Computational notebook: a minibinder for a MerR-type HTH domain

Target, the HTH merR-type domain-containing protein from Nitrospiraceae (possibly one domain of it): MSDRLLMTNDAARLLERAGPTVRYYERIGRLPAQRTADGTRLFKEEDVMKLKKELDGSKGLEAVIGV
Binder, the 91-residue starting design: QKLKRLTLESVIEYIKKGPEYFKAFIGEEESPQAIIDMLVVAIDNNVPRKNLSKKDRKLLDRLDNYKPKQAVKILIKLFKKYGITEFEVLV

This is the structural model for those sequences.
Amino acid sequence: MSDRLLMTNDAARLLERAGPTVRYYERIGRLPAQRTADGTRLFKEEDVMKLKKELDGSKGLEAVIGV
Amino acid sequence: QKLKRLTLESVIEYIKKGPEYFKAFIGEEESPQAIIDMLVVAIDNNVPRKNLSKKDRKLLDRLDNYKPKQAVKILIKLFKKYGITEFEVLV
Repeated sequence: MSDRLLMTNDAARLLERAGPTVRYYERIGRLPAQRTADGTRLFKEEDVMKLKKELDGSKGLEAVIGV
Repeated sequence: QKLKRLTLESVIEYIKKGPEYFKAFIGEEESPQAIIDMLVVAIDNNVPRKNLSKKDRKLLDRLDNYKPKQAVKILIKLFKKYGITEFEVLV
């Protein structure tokens, strides 16, 4: 059970997305985050990888349906 | 929670009329930062990151360095460069 924690830029790197996109996914509830005392977002690697699989699995479908 | 279809024209109107205009289309998101994040997501969903130029990737990652209206103007340029005229958002 690995609970490695990633900062926003590391999560963005794994997702192959911009940092603001990671912030958006956290805000809408697709990617849970913990906060440090100074407000820094920390993401569990397993949650980031789960989202990555969802995004990679749907990318061809998004292109086909045109939205 | 619903998908809404937005246009590049609606983003341009946000520049002219301010954040209250965009609330009418989104319904729930009020902050300029939330609007900017949503527009970045639209680019990420429509352009694979490898197809973005290196300069454009850096620009997207550094949008926090700009005032909100300037960040939206940058995003409008990117939408035009990459041919994005319509997109969907969750609200």

The site on the target is a short helical stretch with a loop at either end. Its helices supply Pro20, Thr21, Arg23, Tyr24, Tyr25, Arg27 and Ile28, and its loops supply Glu16, Arg17, Ala18 and Gly29. It offers the binder arginines, exposed tyrosine rings and a few small or greasy patches.

The binder meets this site mostly through its helix 3. In the starting model, binder Asp37 pairs with target Arg23 and rests on Pro20, Met38 lies against Tyr24, Val40 touches Pro20, and Val41 sits on Thr21 and Tyr24. Further along the helix, Asp44 hydrogen-bonds to Thr21 and to the backbone of Ala18 while lying against Arg17, and Asn45 hydrogen-bonds to Arg17. Outside that helix, loop residue Arg49 lies against Glu16 and Arg17, helix 4 residue Asp64 pairs with Arg23, and strand 2 residue Leu90 covers Ile28.

All structures and binding outcomes here come from a structure prediction model; none has been measured. Each step changes the parent sequence, meaning the best design so far, and is compared with it.

Step 1 is the mutation Asp44 to Leu, in the binder's helix 3. It is predicted to impair binding, and the parent sequence stays. Asp44 hydrogen-bonds to target Thr21 and the Ala18 backbone and lies against Arg17, whereas the model finds no reliable bound arrangement for the Leu variant. The likely reason is that leucine has neither the charge nor the polarity to replace those contacts.

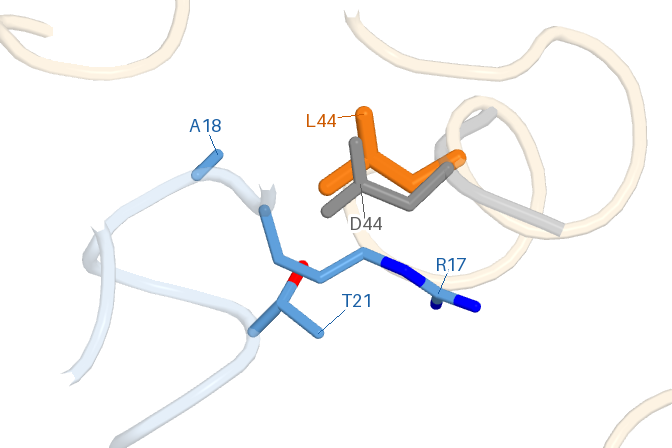
Asp44 to Leu, with the old side chain in gray, the new one in orange and target residues Arg17, Ala18 and Thr21 in blue, the variant laid onto the earlier design's pose. Each close-up shows one of several predicted models, with close polar atoms joined by dashes; the text goes by what most predictions agree on, which may be fewer bonds.

Step 2 takes Arg49 to Gly, in the loop after helix 3. Predicted binding is weaker, so the mutation is dropped. In the parent sequence Arg49 lies against target Glu16 and Arg17; glycine has no side chain to do this, and the bound model is no longer dependable. Losing a positive charge beside Glu16 probably contributes.

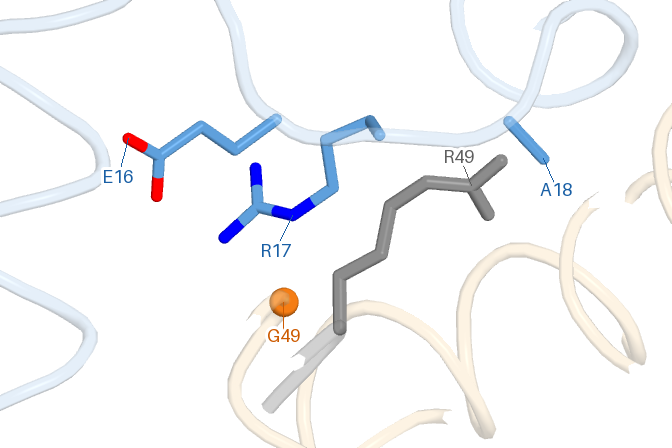
Arg49 to Gly, shown with target residues Glu16, Arg17 and Ala18.

Step 3 changes Arg5 to Tyr, in strand 1. Predicted affinity is about the same, and the parent sequence is kept. Arg5 has no lasting contact with the target, which may be why replacing it matters little. The tyrosine cannot be placed with confidence, so no new contact can be claimed.

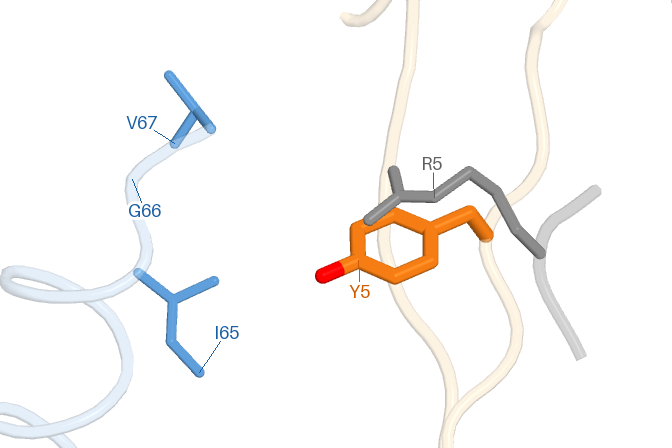
Arg5 to Tyr, shown with target residues Ile65, Gly66 and Val67.

Step 4 is Met38 to Tyr, in the middle of helix 3. It is predicted to improve binding, and Tyr38 enters the parent sequence. Both side chains lie against target Tyr24, so the partner is unchanged. An aromatic ring probably suits another aromatic ring better than methionine's flexible chain does.

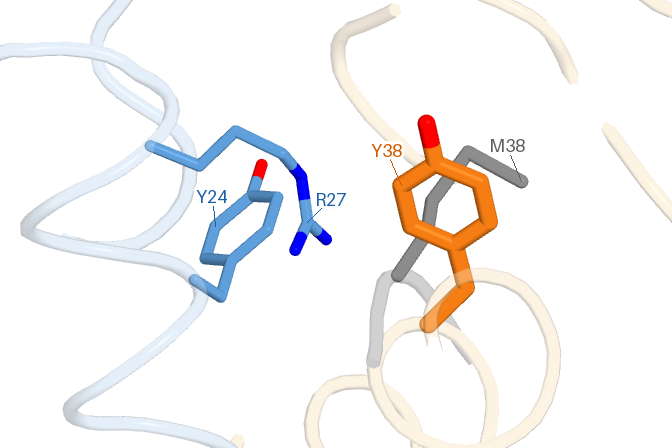
Met38 to Tyr, shown with target residues Tyr24 and Arg27.

Step 5 turns Leu3 into Tyr, in strand 1. The predicted effect is negative, and Leu3 stays. In the current parent sequence Leu3 rests on target Ile65, one greasy side chain against another. With the bulkier, more polar tyrosine the model loses its confident placement, perhaps because the new side chain fits that spot poorly.

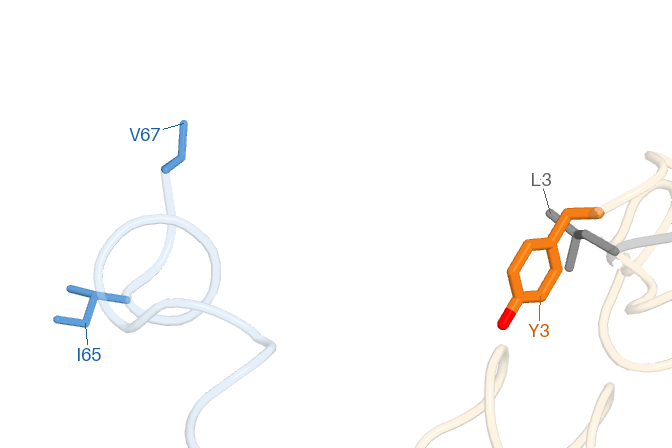
Leu3 to Tyr, shown with target residues Ile65 and Val67.

Step 6 combines two helix 3 mutations, Gln33 to Met and Asp37 to Pro. Together they are predicted to weaken binding greatly, and neither is carried forward. Gln33 only grazes target Arg23, but Asp37 pairs with both Arg23 and Arg27 and lies on Pro20. Proline carries no charge and tends to disrupt helices, so it is the likelier culprit, though the pair is never separated. The variant has no trustworthy bound model.

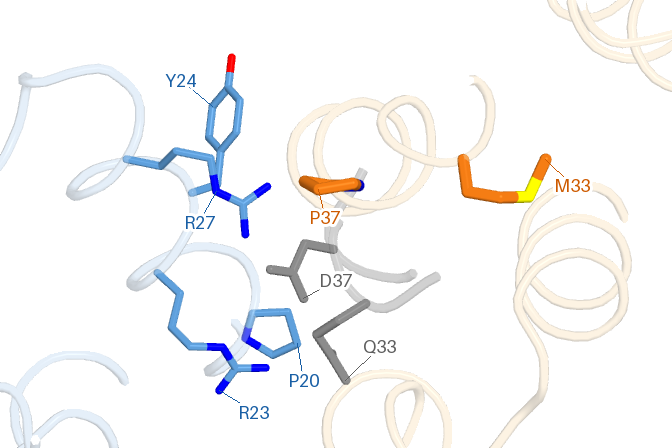
Asp37 to Pro and Gln33 to Met, shown with target residues Pro20, Arg23, Tyr24 and Arg27.

Step 7 trims Asn45 to Ala, near the end of helix 3. Predicted binding barely moves, and the parent sequence stands. Asn45 now leans on target Leu61 and Val64, and alanine reaches neither. Elsewhere, binder Tyr38 gains contact and a hydrogen bond with Arg27 while Asp37 loses its salt bridge to that residue. These changes may roughly cancel.

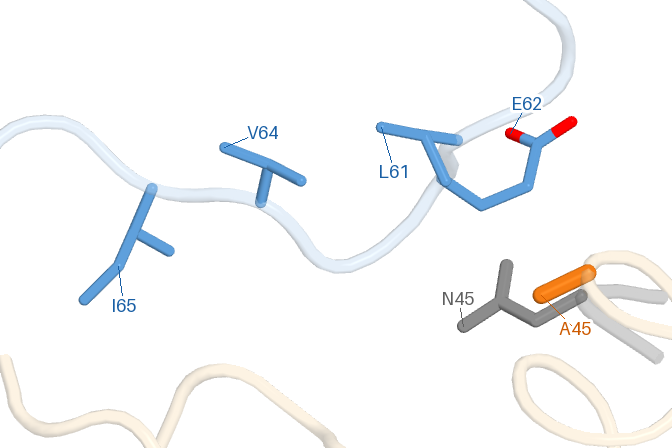
Asn45 to Ala, shown with target residues Leu61, Glu62, Val64 and Ile65.

Step 8 enlarges Ala34 to Tyr, on helix 3. The design is predicted to bind about as tightly as before, so Ala34 remains. Alanine only brushes target Arg27, while tyrosine lies firmly against it. The added contact brings no predicted gain, and the contacts do not show why.

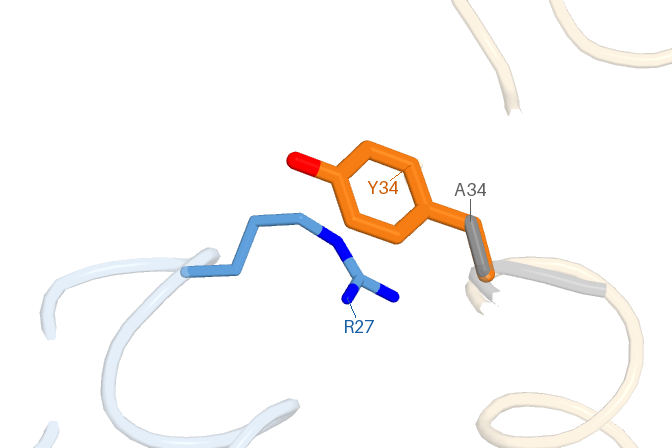
Ala34 to Tyr, shown with target residue Arg27.

Step 9 returns to position 44 with Asp44 to Ser. Predicted affinity is much lower, and the aspartate is retained. It still hydrogen-bonds to target Thr21 and the Ala18 backbone, and touches Arg17 and Thr21. Serine is polar but smaller and uncharged, and its bound model is unreliable. The missing negative charge near Arg17 is a plausible reason.

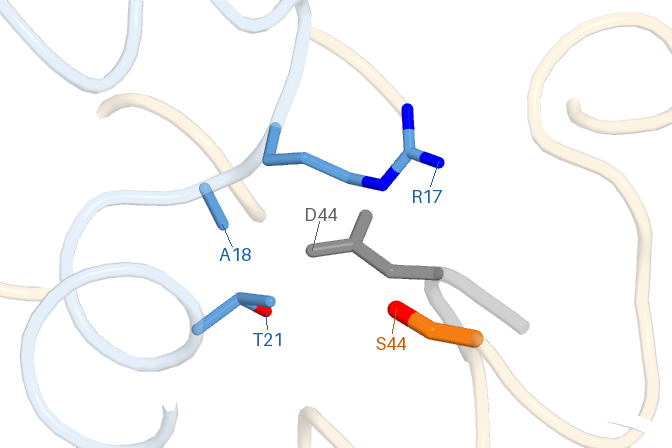
Asp44 to Ser, shown with target residues Arg17, Ala18 and Thr21.

Step 10 shortens Val41 to Ala, on helix 3. It is predicted to bind far more tightly, and Ala41 joins the parent sequence. Both side chains touch target Thr21 and Tyr24, so the gain does not come from a new partner. The smaller alanine may simply relieve crowding there.

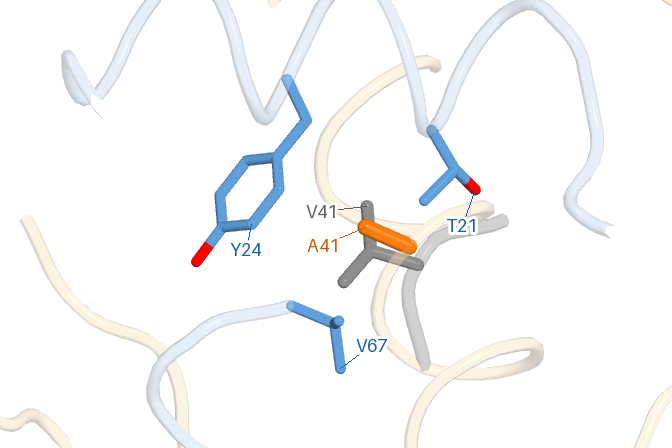
Val41 to Ala, shown with target residues Thr21, Tyr24 and Val67.

Step 11 is Leu90 to Phe, in strand 2. Predicted affinity is essentially unchanged, and Leu90 stays. The hydrogen bond from this residue's backbone to target Tyr24 survives, as does the packing on Ile28. Phenylalanine also reaches Val67, but leucine apparently already fills the greasy patch well enough.

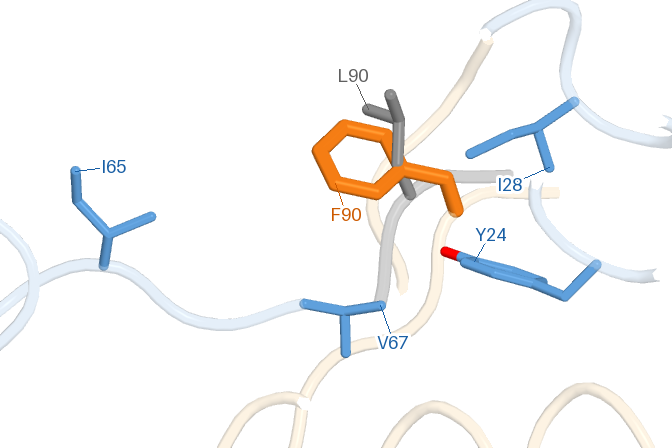
Leu90 to Phe, shown with target residues Tyr24, Ile28, Ile65 and Val67.

Step 12 tries Leu3 to Met in strand 1. It is predicted to impair binding, and the parent sequence is unchanged. Leu3 rests on target Ile65; Met3 keeps no lasting contact, and the whole binder shifts on the target. Methionine is also greasy, so hydrophobic character alone does not seem to be enough here; shape may matter.

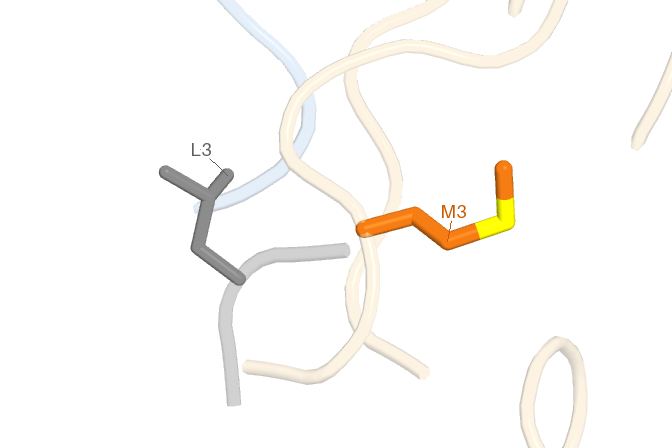
Leu3 to Met, the old binder laid onto the new pose, with no target residue close enough to be drawn.

Step 13 pairs Ala34 to Gln with Arg49 to Asp. The two together are predicted to bind much more weakly, and both are discarded. Gln34 still touches target Arg27 and its backbone gains a hydrogen bond to it. Asp49, however, puts a negative charge near Glu16, where Arg49 had lain against Glu16 and Arg17. Binder Asp61 picks up contacts with Ala18 and the Gly19 backbone, evidently without making up the loss. Repulsion at position 49 is the likely problem, although the pair is not separated.

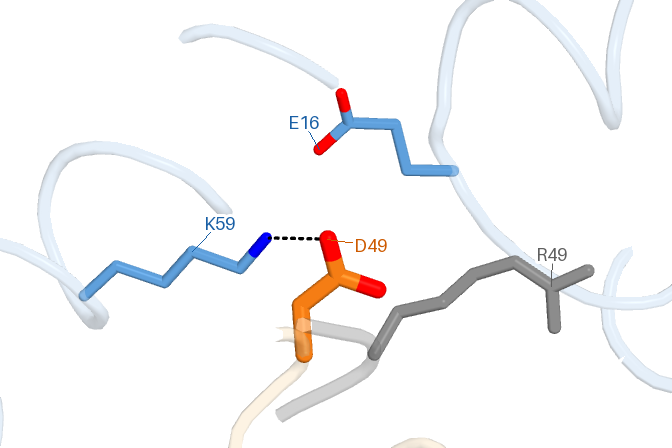
Arg49 to Asp, the old binder laid onto the new pose, shown with target residues Glu16 and Lys59.

Step 14 changes Tyr38 to Phe, removing only a hydroxyl group. Predicted binding is weaker, and Tyr38 is kept. Phenylalanine still lies against target Tyr24, and binder Asp37 now touches that ring too. The binder's Gln1, though, loses its hydrogen bond to the Ile28 backbone. That loss may contribute, but the contacts at position 38 itself do not explain the result.

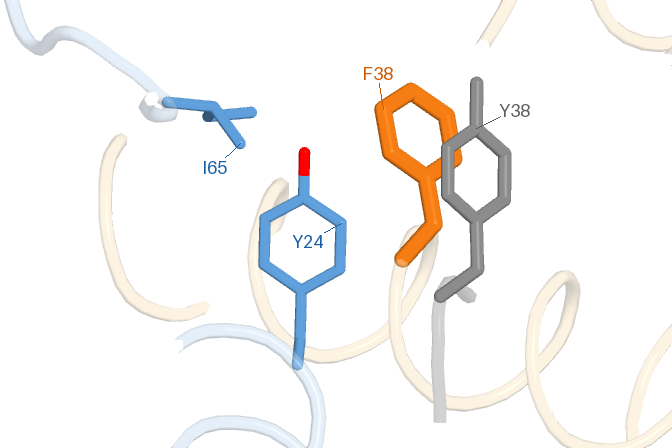
Tyr38 to Phe, shown with target residues Tyr24 and Ile65.

Step 15 joins Glu28 to Pro, in a loop, with Leu60 to Lys, in helix 4. Predicted affinity falls sharply, and the parent sequence remains. Position 28 has no lasting target contact before or after. Leu60 grazes target Ala18 and Pro20, while Lys60 grazes only Ala18, and binder Arg49 loses its contact with Arg17. A charged lysine may suit this small, greasy spot poorly, but the two mutations cannot be told apart.

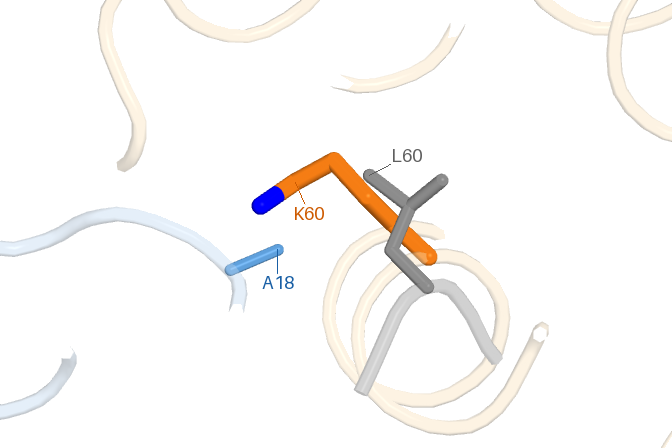
Leu60 to Lys, shown with target residue Ala18.

Step 16 swaps Gln1 for Glu at the start of the chain. It is predicted to weaken binding by a wide margin, and Gln1 stays. The glutamine side chain hydrogen-bonds to the backbone of target Ile28; glutamate, similar in size but negatively charged, makes no steady contact. The change from neutral amide to charged acid is the probable cause.

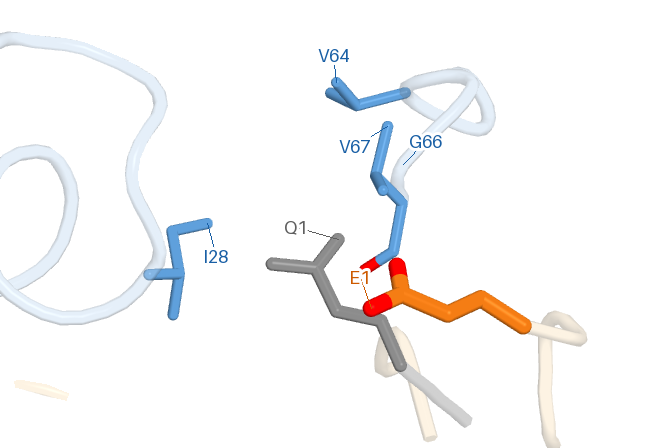
Gln1 to Glu, shown with target residues Ile28, Val64, Gly66 and Val67.

Step 17 lengthens Asp64 to Glu, in helix 4. The predicted effect is negative, and aspartate is retained. Both acids form a salt bridge with target Arg23, so the listed contacts do not explain the drop. The longer side chain may fit less comfortably.

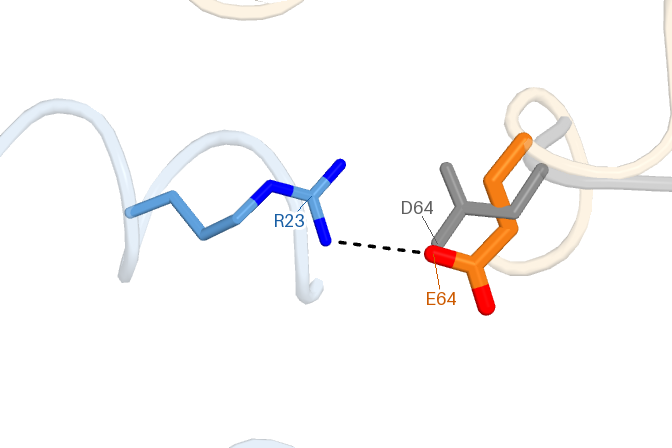
Asp64 to Glu, shown with target residue Arg23.

Step 18 makes two helix 3 mutations, Tyr38 to Ile and Asp44 to Glu. Together they are predicted to improve binding, and both enter the parent sequence. Ile38 still covers target Tyr24. Glu44 keeps the hydrogen bonds to Thr21 and the Ala18 backbone, and touches Arg17 and Ala18. Elsewhere, binder Glu30 gains a salt bridge with Arg27 as Asp37 loses its own, and Gln33 settles on Arg23. Glutamate's extra length with the same charge may help, but the credit cannot be divided.

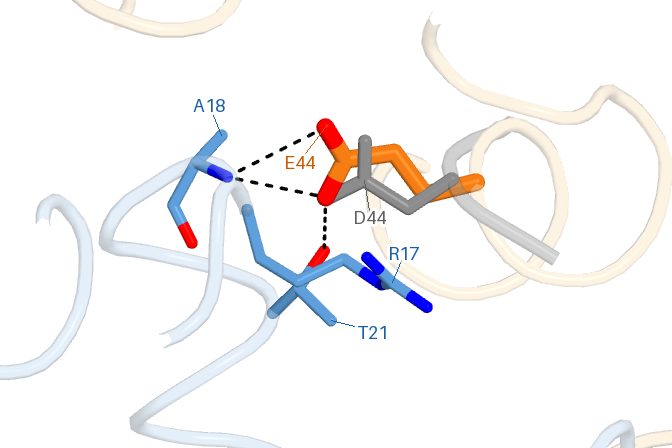
Asp44 to Glu, shown with target residues Arg17, Ala18 and Thr21.

Step 19 repeats Asn45 to Ala in the new parent sequence. Predicted binding is again about the same, and Asn45 stays. Here the asparagine hydrogen-bonds to target Tyr25, and alanine makes no lasting contact. That hydrogen bond seems to add little to the prediction.

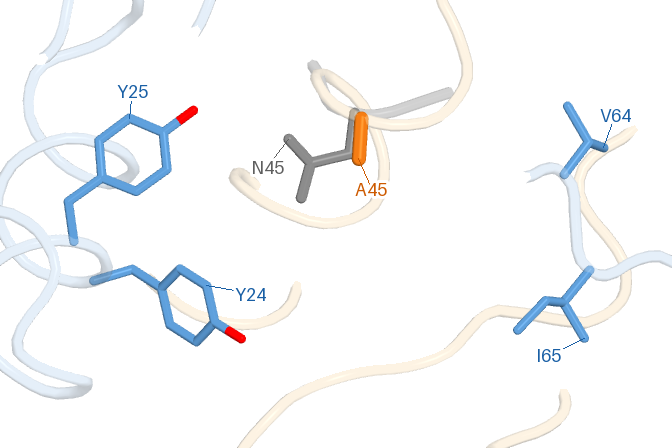
Asn45 to Ala, shown with target residues Tyr24, Tyr25, Val64 and Ile65.

The best design overall is the parent sequence from step 18, predicted to bind far more tightly than the starting design. It differs from the start by Ile38, Ala41 and Glu44.
Final design: QKLKRLTLESVIEYIKKGPEYFKAFIGEEESPQAIIDILVAAIENNVPRKNLSKKDRKLLDRLDNYKPKQAVKILIKLFKKYGITEFEVLV

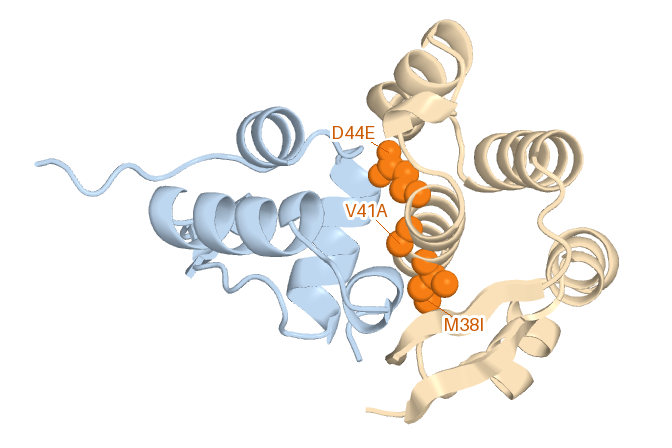
The whole final complex, with the target in pale blue, the binder in pale orange and the side chains that differ from the start as orange spheres.

What the predictions favor for this target is a helix that sets acids against its arginines and modest, greasy side chains against Tyr24. Position 44 wants a negative charge that can also hydrogen-bond to Thr21 and the Ala18 backbone: leucine and serine both do worse than aspartate, and glutamate is favored, though only alongside Ile38. Position 41 wants to be small, with alanine well ahead of valine. Position 38 needs a side chain that covers Tyr24; tyrosine beats methionine and phenylalanine, and isoleucine does well together with Glu44.

Around that core, an acid at position 37 answers Arg23, and proline there is best avoided, though it was tried only with a second mutation. Aspartate at 64 is preferred to glutamate. Arginine at 49 suits Glu16: glycine is worse, and aspartate looks worse still, though it came with another change. At the edges, the predictions favor a neutral glutamine at position 1 over glutamate, and leucine at position 3 over tyrosine or methionine. Leucine at 90 does as well as phenylalanine. Positions 5 and 45 tolerate the replacements tried, as does 34 with tyrosine, so they are poor places to look for large gains. The broader caution is that an added contact, or a preserved salt bridge, does not by itself bring stronger predicted binding.